Biochemist: The target is ferrous iron transport protein A from Alphaproteobacteria: MTMDVSLQDMKPGDSARVVGFAKGERDYRQRLLAMGLTPGAEFSVTRVAPMGDPVEITVRNFTLTLRKAEAAILRAKRT

The starting antibody Fv, numbered sequentially along each chain, is: VH: EVQLLESGGGLVQPGGSLRLSCAASGFTVSSNYMAWVRQAPGKGLEWVSLLSPSGDYKYYADSVKGRFTISRDNSKNTLFLQMNRLRVEDTAVYFCVRYSQNLNGAADLWGRGTLVTVSS VL: DIQMTQSPSTLSASVGDRVTMTCRASQTIFESLAWYQQKPGKAPKLLIYQASKLASGIPSRFSGSGSGTEFTLTISSLQPDDVATYYCQQLTLDFTFGLGTKVEIK

A model of the two together, with the target as the first chain:
């Protein structure tokens, strides 16, 4: 049984693949999808803010910054 | 009542070491993000290091990484900055700072600063 | 790293003038910006947090605005006590400061 990982629990240098979205604020899913975080997309964590919000990731050659609340709904599997 | 008081600054030669202390009163150091911010004479503010409330996460500016160590002693309610292999460009007033999560991470409490002079 | 650009570097104005200074971030920092006032020989003092919220004990002539990458600090009527250097600081991925705006009376 493979366990999904929350982006919030990942460290700089970790990589993962998007598997889906948890329940959360209605607009968060749309924003993540618009940023290219679609199921099957790979990303890596580049920085985590010292106070835990926000998190910086790289997906496809783009660097994105996610708020803690957005990161919380992203389900992924480590790669 | 609520205050931070730095000490341990002074004149030191390049390559030397100093340990700064910051005594806190009126609040608990281990319940807060604590930091060191420095200001070279006539220059702007530069953050130096940050310590999380748990003590598990320590952050350093690239200019000091590997040379400076932030720590604390909870029994004395005191934050420290160990500075090794000091360089002339480390000359600055060093402020002890509390960051407040209630104020969205803004630094709401500053000490008066302690001067570190690195000169031959 | 997130670059913080403050402008102008020096600002001269008369007592009673409305004074505006800006801080620009190289990428979005949302509303996670603070403004500080520093007088010579003193520690900085928090003026504004979360881009626009006035810190306790700060006169209401100070106000902040902006979000994303562009931020403004305004003093509605400059007083002699406001002669100082003002710094912005972003509070997201790192804690970088702008280089400051020095405010002087003509």
């Amino acid at each position: 049984m493979t366990m999904d990982v929350s982006l919030q629990d990942m460290k700089p240098g970790d990589s993962a693949r998007v598997v889906g979205f948890a329940k959360g604020e209605r607009d968060y899913r749309q924003r993540l999808l618009a940023m290219g975080l679609t199921p099957g997309a790979e990303f890596s964590v580049t920085r985590v803010a010292p106070m835990g919000d926000p998190v910086e990731i790289t997906v496809r050659n783009f660097t994105l910054t996610l708020r803690k609340a957005e990161a919380a709904i992203l389900r992924a599997k480590r790669t | 009542e609520v205050q931070l008081l730095e000490s341990g600054g002074g004149l030191v030669q390049p390559g030397g070491s100093l340990r700064l202390s910051c005594a806190a009163s009126g609040f608990t150091v281990s319940s807060n993000y604590m930091a060191w911010v420095r200001q070279a004479p006539g220059k702007g503010l530069e953050w130096v290091s940050l310590l999380s409330p748990s003590g598990d996460y320590k952050y350093y500016a690239d200019s000091v990484k590997g040379r400076f160590t932030i720590s604390r002693d909870n029994s004395k309610n005191t934050l420290f900055l160990q500075m090794n292999r000091l360089r002339v460009e480390d000359t600055a007033v060093y402020f002890c700072v509390r960051y407040s999560q209630n104020l969205n991470g803004a630094a709401d409490l500053w000490g008066r600063g302690t001067l570190v002079t690195v000169s031959s | 790293d997130i670059q913080m650009t403050q402008s102008p570097s020096t600002l001269s104005a008369s007592v009673g003038d409305r004074v505006t200074m800006t801080c620009r971030a190289s990428q979005t920092i949302f509303e996670s910006l603070a403004w500080y006032q520093q007088k010579p020989g003193k520690a900085p003092k928090l003026l504004i947090y979360q881009a626009s919220k006035l810190a306790s004990g700060i006169p209401s002539r100070f106000s902040g605005s902006g979000s994303g990458t562009e931020f403004t600090l305004t003093i509605s009527s400059l007083q002699p006590d406001d002669v100082a250097t003002y710094y912005c600081q972003q509070l997201t991925l790192d804690f970088t400061f702008g280089l400051g705006t020095k405010v002087e009376i003509k």

Structural biologist: Every structure and binding effect we discuss is computed, not measured.

Biochemist: What does VL L93→P + VL D94→S do to the strength of the complex?

Structural biologist: In CDR-L3, L93 lies against target R47, A49, P54 and E56, while D94 forms a salt bridge with that arginine. The swaps are predicted to weaken the complex. No reliable placement emerges, but proline may distort the loop, and serine lacks the charge.

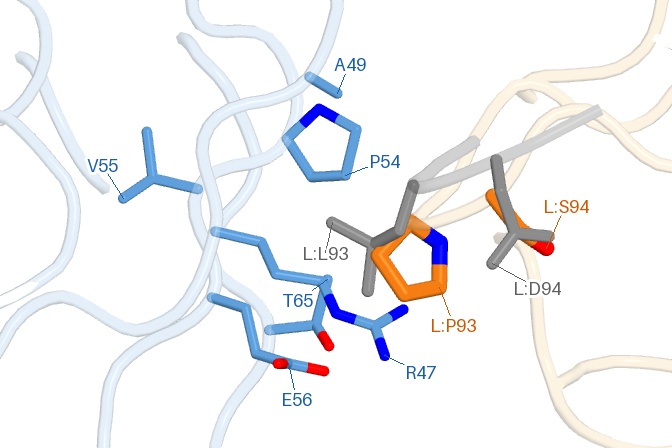
VL L93→P + VL D94→S near target R47, A49, P54 and E56, with old side chains gray, new ones orange and target residues blue. Dashes in these pictures mark polar contacts in a single prediction; a bond that most other predictions lack is treated as absent in the text.

Biochemist: What happens to binding with VH Y99→I + VL L93→I?

Structural biologist: Y99, in CDR-H3, meets target M51, and L93 spans target R47 to P54. Predicted binding deteriorates. The new contacts are uncertain, and either swap could be responsible.

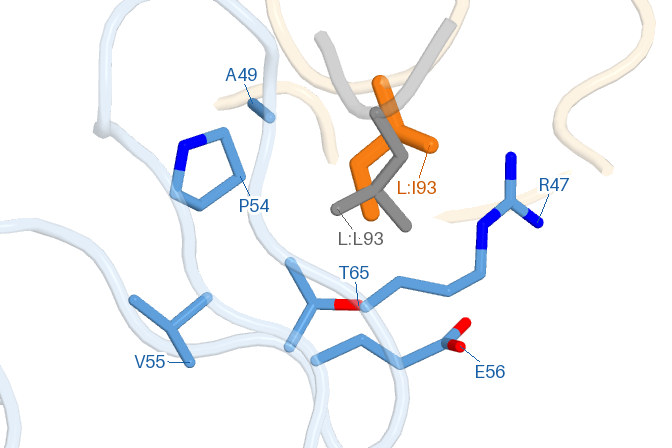
VL L93→I beside target R47, A49, P54 and E56.

Biochemist: Would VH Y33→H + VL E31→Y tighten or loosen the grip?

Structural biologist: Y33, in CDR-H1, rests against target M51, and E31, in CDR-L1, grazes target R67. The modelled grip loosens, with no dependable structure to explain why.

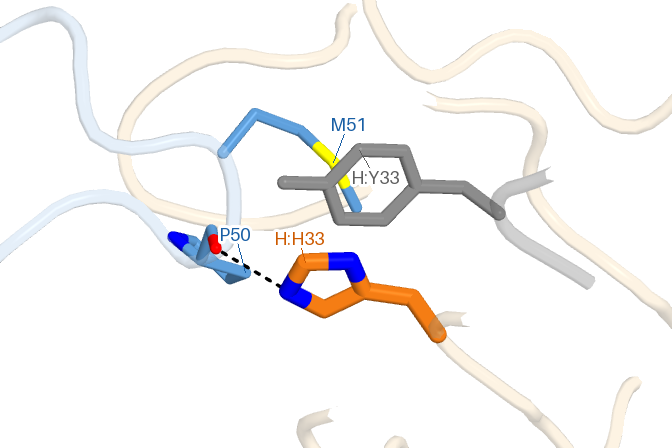
VH Y33→H beside target P50 and M51.

Biochemist: Does VH G105→F + VL F30→Y raise, lower or preserve binding?

Structural biologist: G105, in CDR-H3, just reaches target M51, while F30, in CDR-L1, covers target P54, T65 and R67. The pair lowers predicted binding. The geometry is unresolved, though either added group might crowd the interface.

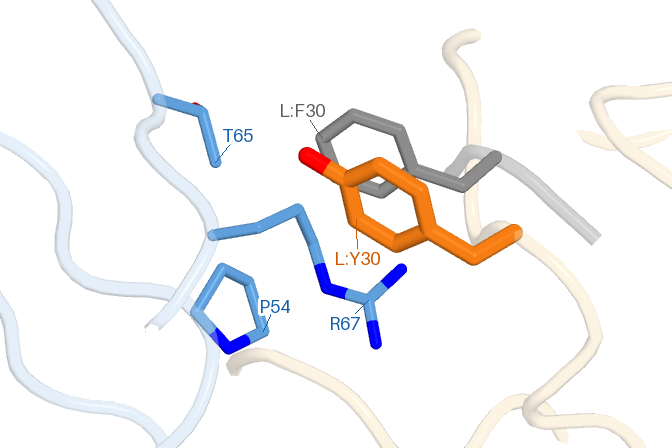
VL F30→Y beside target P54, T65 and R67.

Biochemist: Might VL F30→L alone, replacing the ring on that same patch, bind more poorly?

Structural biologist: Yes, poorer binding is expected. Its contacts cannot be assigned, but since leucine is also hydrophobic, the ring's broad, flat shape probably matters.

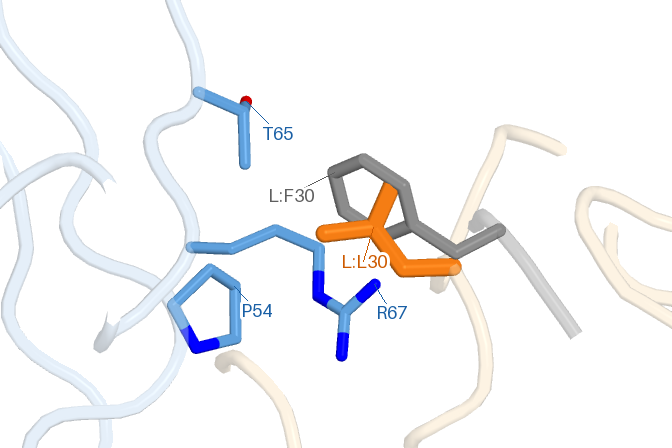
VL F30→L with target P54, T65 and R67.

Biochemist: What does VH L50→I do to the complex?

Structural biologist: L50, in CDR-H2, sits against target P50. The swap weakens the computed complex and leaves its arrangement unclear. Branching closer to the backbone may fit less well against the proline.

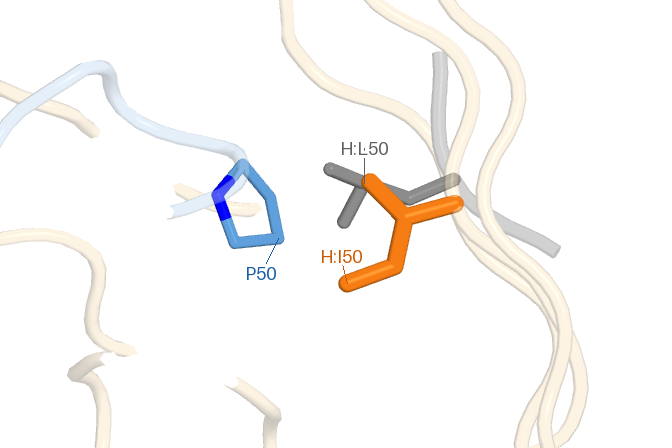
VH L50→I beside target P50.

Biochemist: What happens when the binder carries VL F30→G + VL L93→M?

Structural biologist: Both original residues touch target P54 and its surroundings. Binding is predicted to deteriorate. There is no trustworthy placement; losing the ring is a plausible cause, though methionine may contribute.

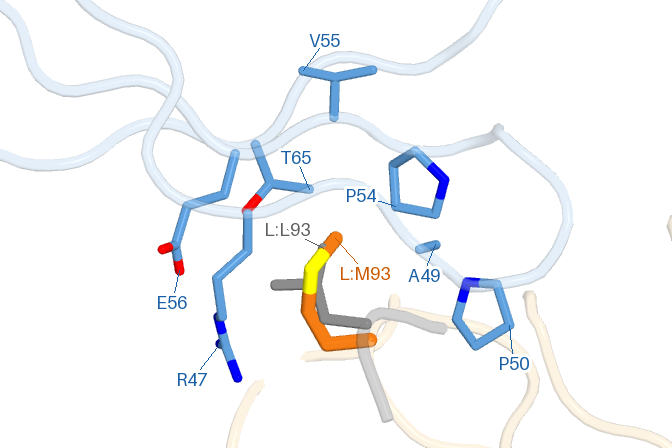
VL L93→M near target R47, A49, P54 and E56.

Biochemist: Would VL T92→V + VL D94→Q tighten or loosen the hold?

Structural biologist: T92 contacts target P54, and D94 pairs with target R47. The hold is expected to loosen. Removing a hydroxyl and a charge may cost polar interactions, but the model is too uncertain to show that.

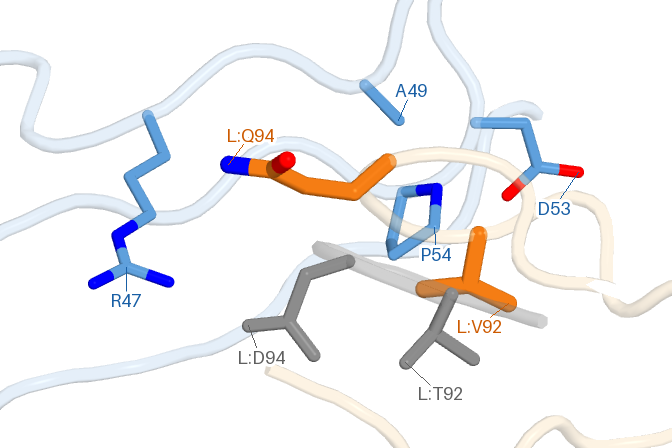
VL T92→V + VL D94→Q near target R47, D53 and P54.

Biochemist: Does VH Y33→F + VL F30→T raise, lower or preserve binding?

Structural biologist: Y33 meets target M51, and F30 covers target P54, T65 and R67. Predicted binding falls, so the starting sequence remains the working design. No clear binding mode appears, and the lost hydroxyl cannot be separated from the lost ring.

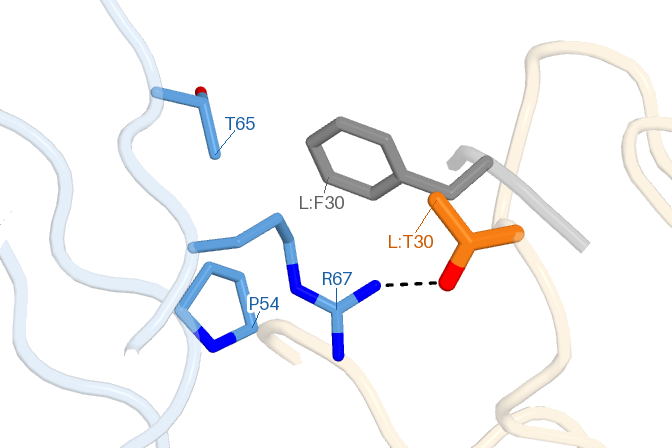
VL F30→T beside target P54, T65 and R67.

Biochemist: Might VL S32→L bind more poorly?

Structural biologist: S32, in CDR-L1, has no consistent contact with the target. The variant is predicted to bind far better, and becomes the working design. Leucine lies against target R67, probably filling unused space along the arginine's hydrocarbon stem. Even a charged residue offers some nonpolar surface.

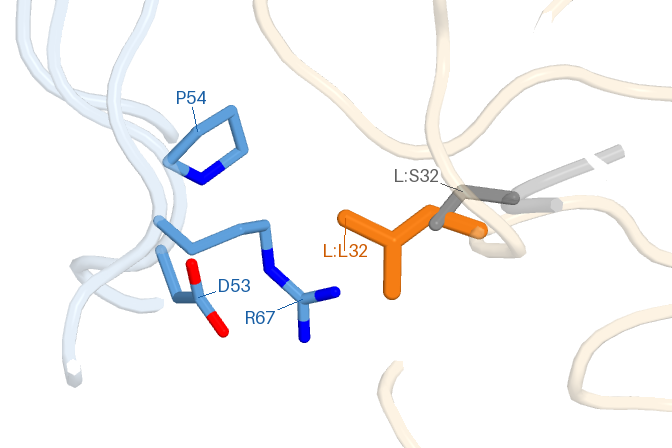
VL S32→L beside target D53, P54 and R67.

Biochemist: With that leucine kept, what does VH Y33→D do to the complex?

Structural biologist: Y33 now touches both target P50 and M51. The swap greatly weakens the predicted complex, and no convincing placement remains. A short, charged side chain is probably a poor partner for these nonpolar loop residues.

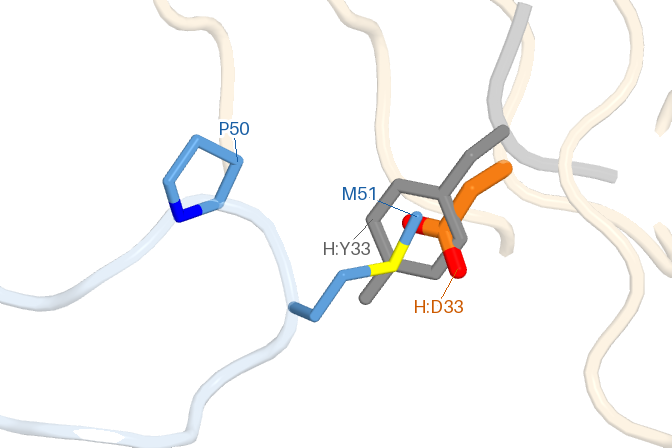
VH Y33→D with target P50 and M51.

Biochemist: What happens to binding with VH Y59→S + VH Y99→G?

Structural biologist: Y59, in CDR-H2, leans on target P50, and Y99 on target M51. Computed binding deteriorates. Neither replacement keeps a stable contact, presumably because both are too small to reach the loop.

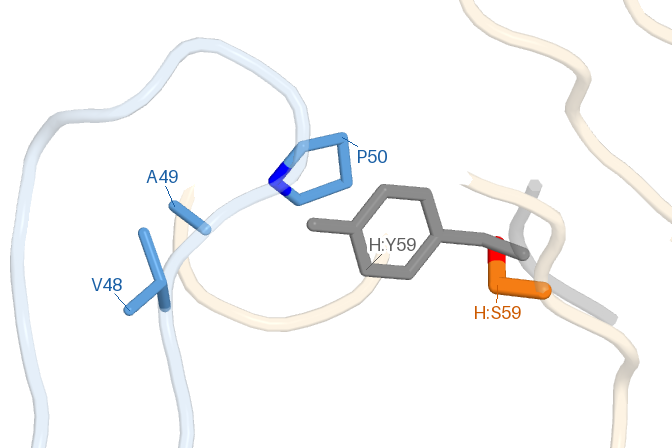
VH Y59→S near target V48, A49 and P50.

Biochemist: Would VH Y59→L + VL F30→W tighten or loosen the grip?

Structural biologist: Y59 meets target P50, and F30 meets target P54, T65 and R67. The predicted grip loosens. Tryptophan keeps those partners, and VH Y57 gains a hydrogen bond to the target V48 backbone. However, VH L59 only brushes the proline and VL L32 loses target R67, which may outweigh that gain.

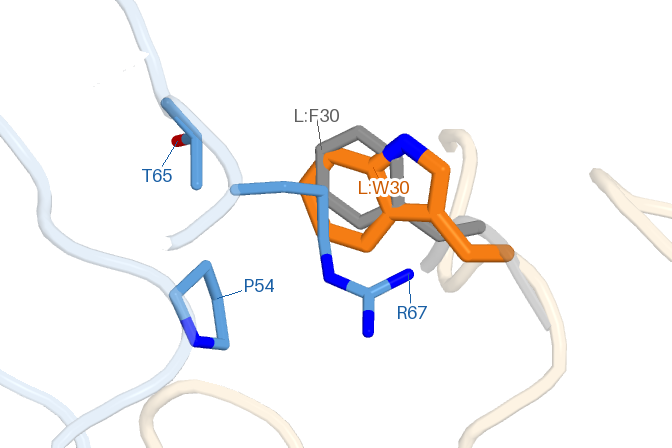
VL F30→W beside target P54, T65 and R67.

Biochemist: Does VH Y99→F + VL L93→I raise, lower or preserve binding?

Structural biologist: In the working design, Y99 contacts target M51, and L93 contacts target R47 and E56. Predicted binding drops sharply. Phenylalanine scarcely reaches the methionine, while isoleucine touches target R47, A49 and P54 but loses E56. Either loss could matter, however conservative the swaps look.

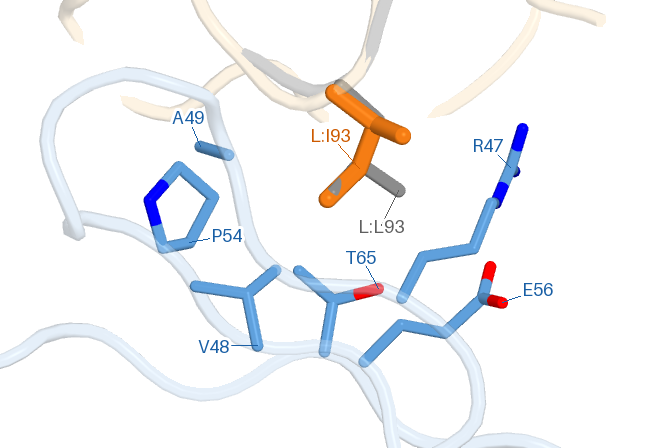
VL L93→I among target R47, A49, P54 and E56.

Biochemist: Might VH S52→R + VH Y99→H bind more poorly?

Structural biologist: S52, in CDR-H2, makes no lasting contact, while Y99 rests on target M51. Better binding is expected, and both swaps join the working design. Arginine donates a hydrogen bond to the target P50 backbone, whereas histidine has no steady partner. VH Y57 also picks up target K11, and VH Q101 picks up target M51. Arginine's reach may help, but neither swap is tested alone.

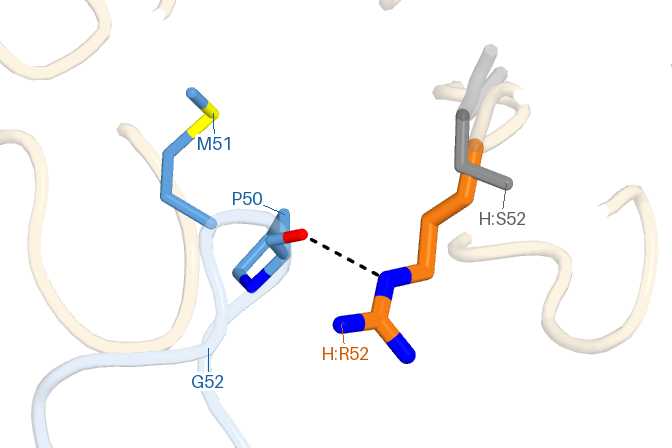
VH S52→R near target P50, M51 and G52.

Biochemist: What does VL F30→E + VL L93→I do to the strength of the complex?

Structural biologist: F30 covers target P54, T65 and R67, and L93 covers target R47, A49, P54 and E56. The modelled complex is much weaker. Glutamate forms a salt bridge with target R67 but gives up P54 and T65, and isoleucine again misses target E56. VH Y59 gains a hydrogen bond to the target A49 backbone, while VH Y57 loses target K11. The new polar bonds apparently cannot repay the lost packing.

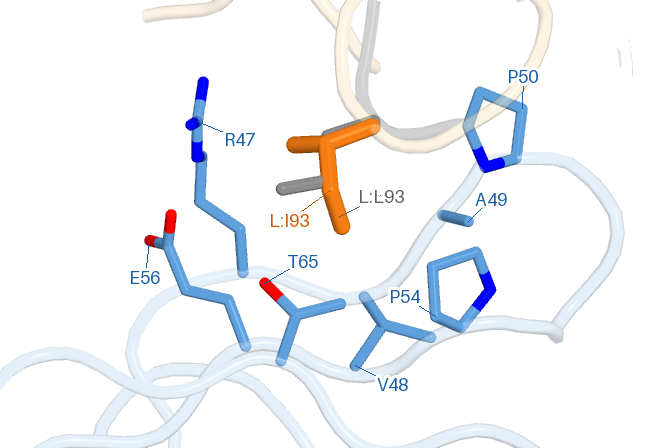
VL L93→I with target R47, A49, P54 and E56.

Biochemist: What happens to binding with VL L91→H + VL L93→W?

Structural biologist: L91 skims target D53, and L93 lies against target R47, A49, P54 and E56. Predicted binding improves, so both swaps are kept. Histidine still only skims the aspartate, while tryptophan retains leucine's partners and adds target V48 and V55. VH R52 gains a salt bridge with target D9 and a hydrogen bond to the target Q8 backbone, and VH Y57 bonds to the target D9 backbone. Meanwhile, VH Q101 loses target M51, and VL D1 loses its salt bridge with target R47. The broad indole may cover the target's strands better, though the swaps share the credit.

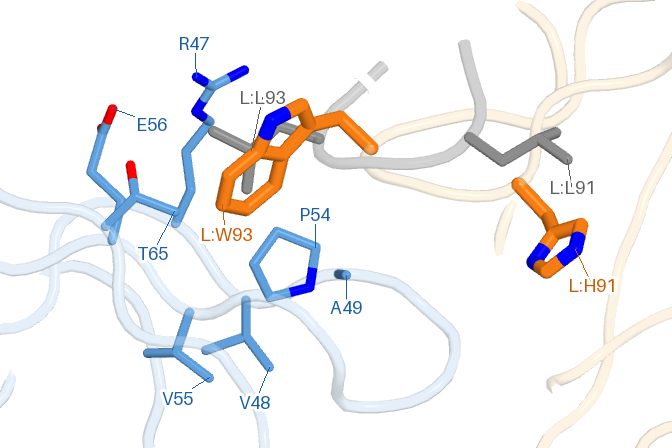
VL L91→H + VL L93→W near target R47, V48, P54, V55 and E56.

Biochemist: Which design is best overall?

Structural biologist: The one carrying VH S52→R + VH Y99→H + VL S32→L + VL L91→H + VL L93→W. It is predicted to bind far better than the start, with moderate confidence in its interface: VH: EVQLLESGGGLVQPGGSLRLSCAASGFTVSSNYMAWVRQAPGKGLEWVSLLRPSGDYKYYADSVKGRFTISRDNSKNTLFLQMNRLRVEDTAVYFCVRHSQNLNGAADLWGRGTLVTVSS VL: DIQMTQSPSTLSASVGDRVTMTCRASQTIFELLAWYQQKPGKAPKLLIYQASKLASGIPSRFSGSGSGTEFTLTISSLQPDDVATYYCQQHTWDFTFGLGTKVEIK

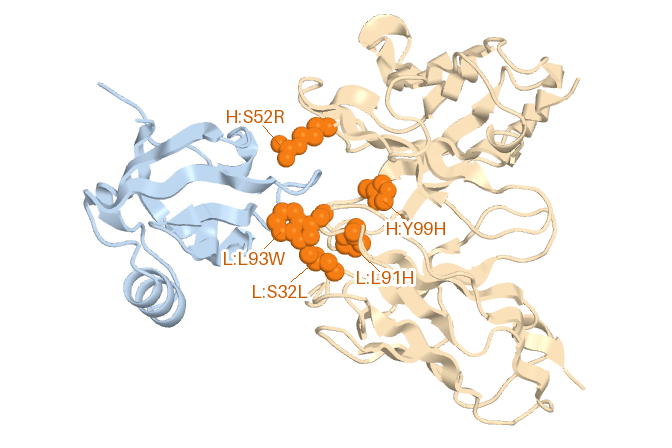
The whole final complex, with the target pale blue, the binder pale orange and side chains that differ from the start as orange spheres.

Biochemist: So what does this target want from a binder?

Structural biologist: The predictions favor rings around the target's P50 and M51 loop, supplied in the final model by VH Y33, Y59 and H99 and VL F95. They favor phenylalanine at VL 30 over target P54, T65 and R67, with VL T92 also against that proline. Leucine at VL 32, the only gain traced to a single swap, lies against target D53 and R67, while VL E31 pairs with the arginine's charge.

They also favor a broad aromatic at VL 93 across the target's strands, and a long, positive hydrogen-bond donor at VH 52, reaching target D9 and the backbone of Q8, A49 and P50. Each is supported only alongside its histidine partner, at VL 91 and VH 99 respectively.

Single swaps argue against aspartate at VH 33, isoleucine at VH 50 and leucine at VL 30. Paired swaps argue more tentatively against the other replacements tried at VL 30, isoleucine at VL 93, shrinking VH Y59 and neutralizing VL D94. Overall, the predictions favor extending into unused space while keeping the target's nonpolar surface covered.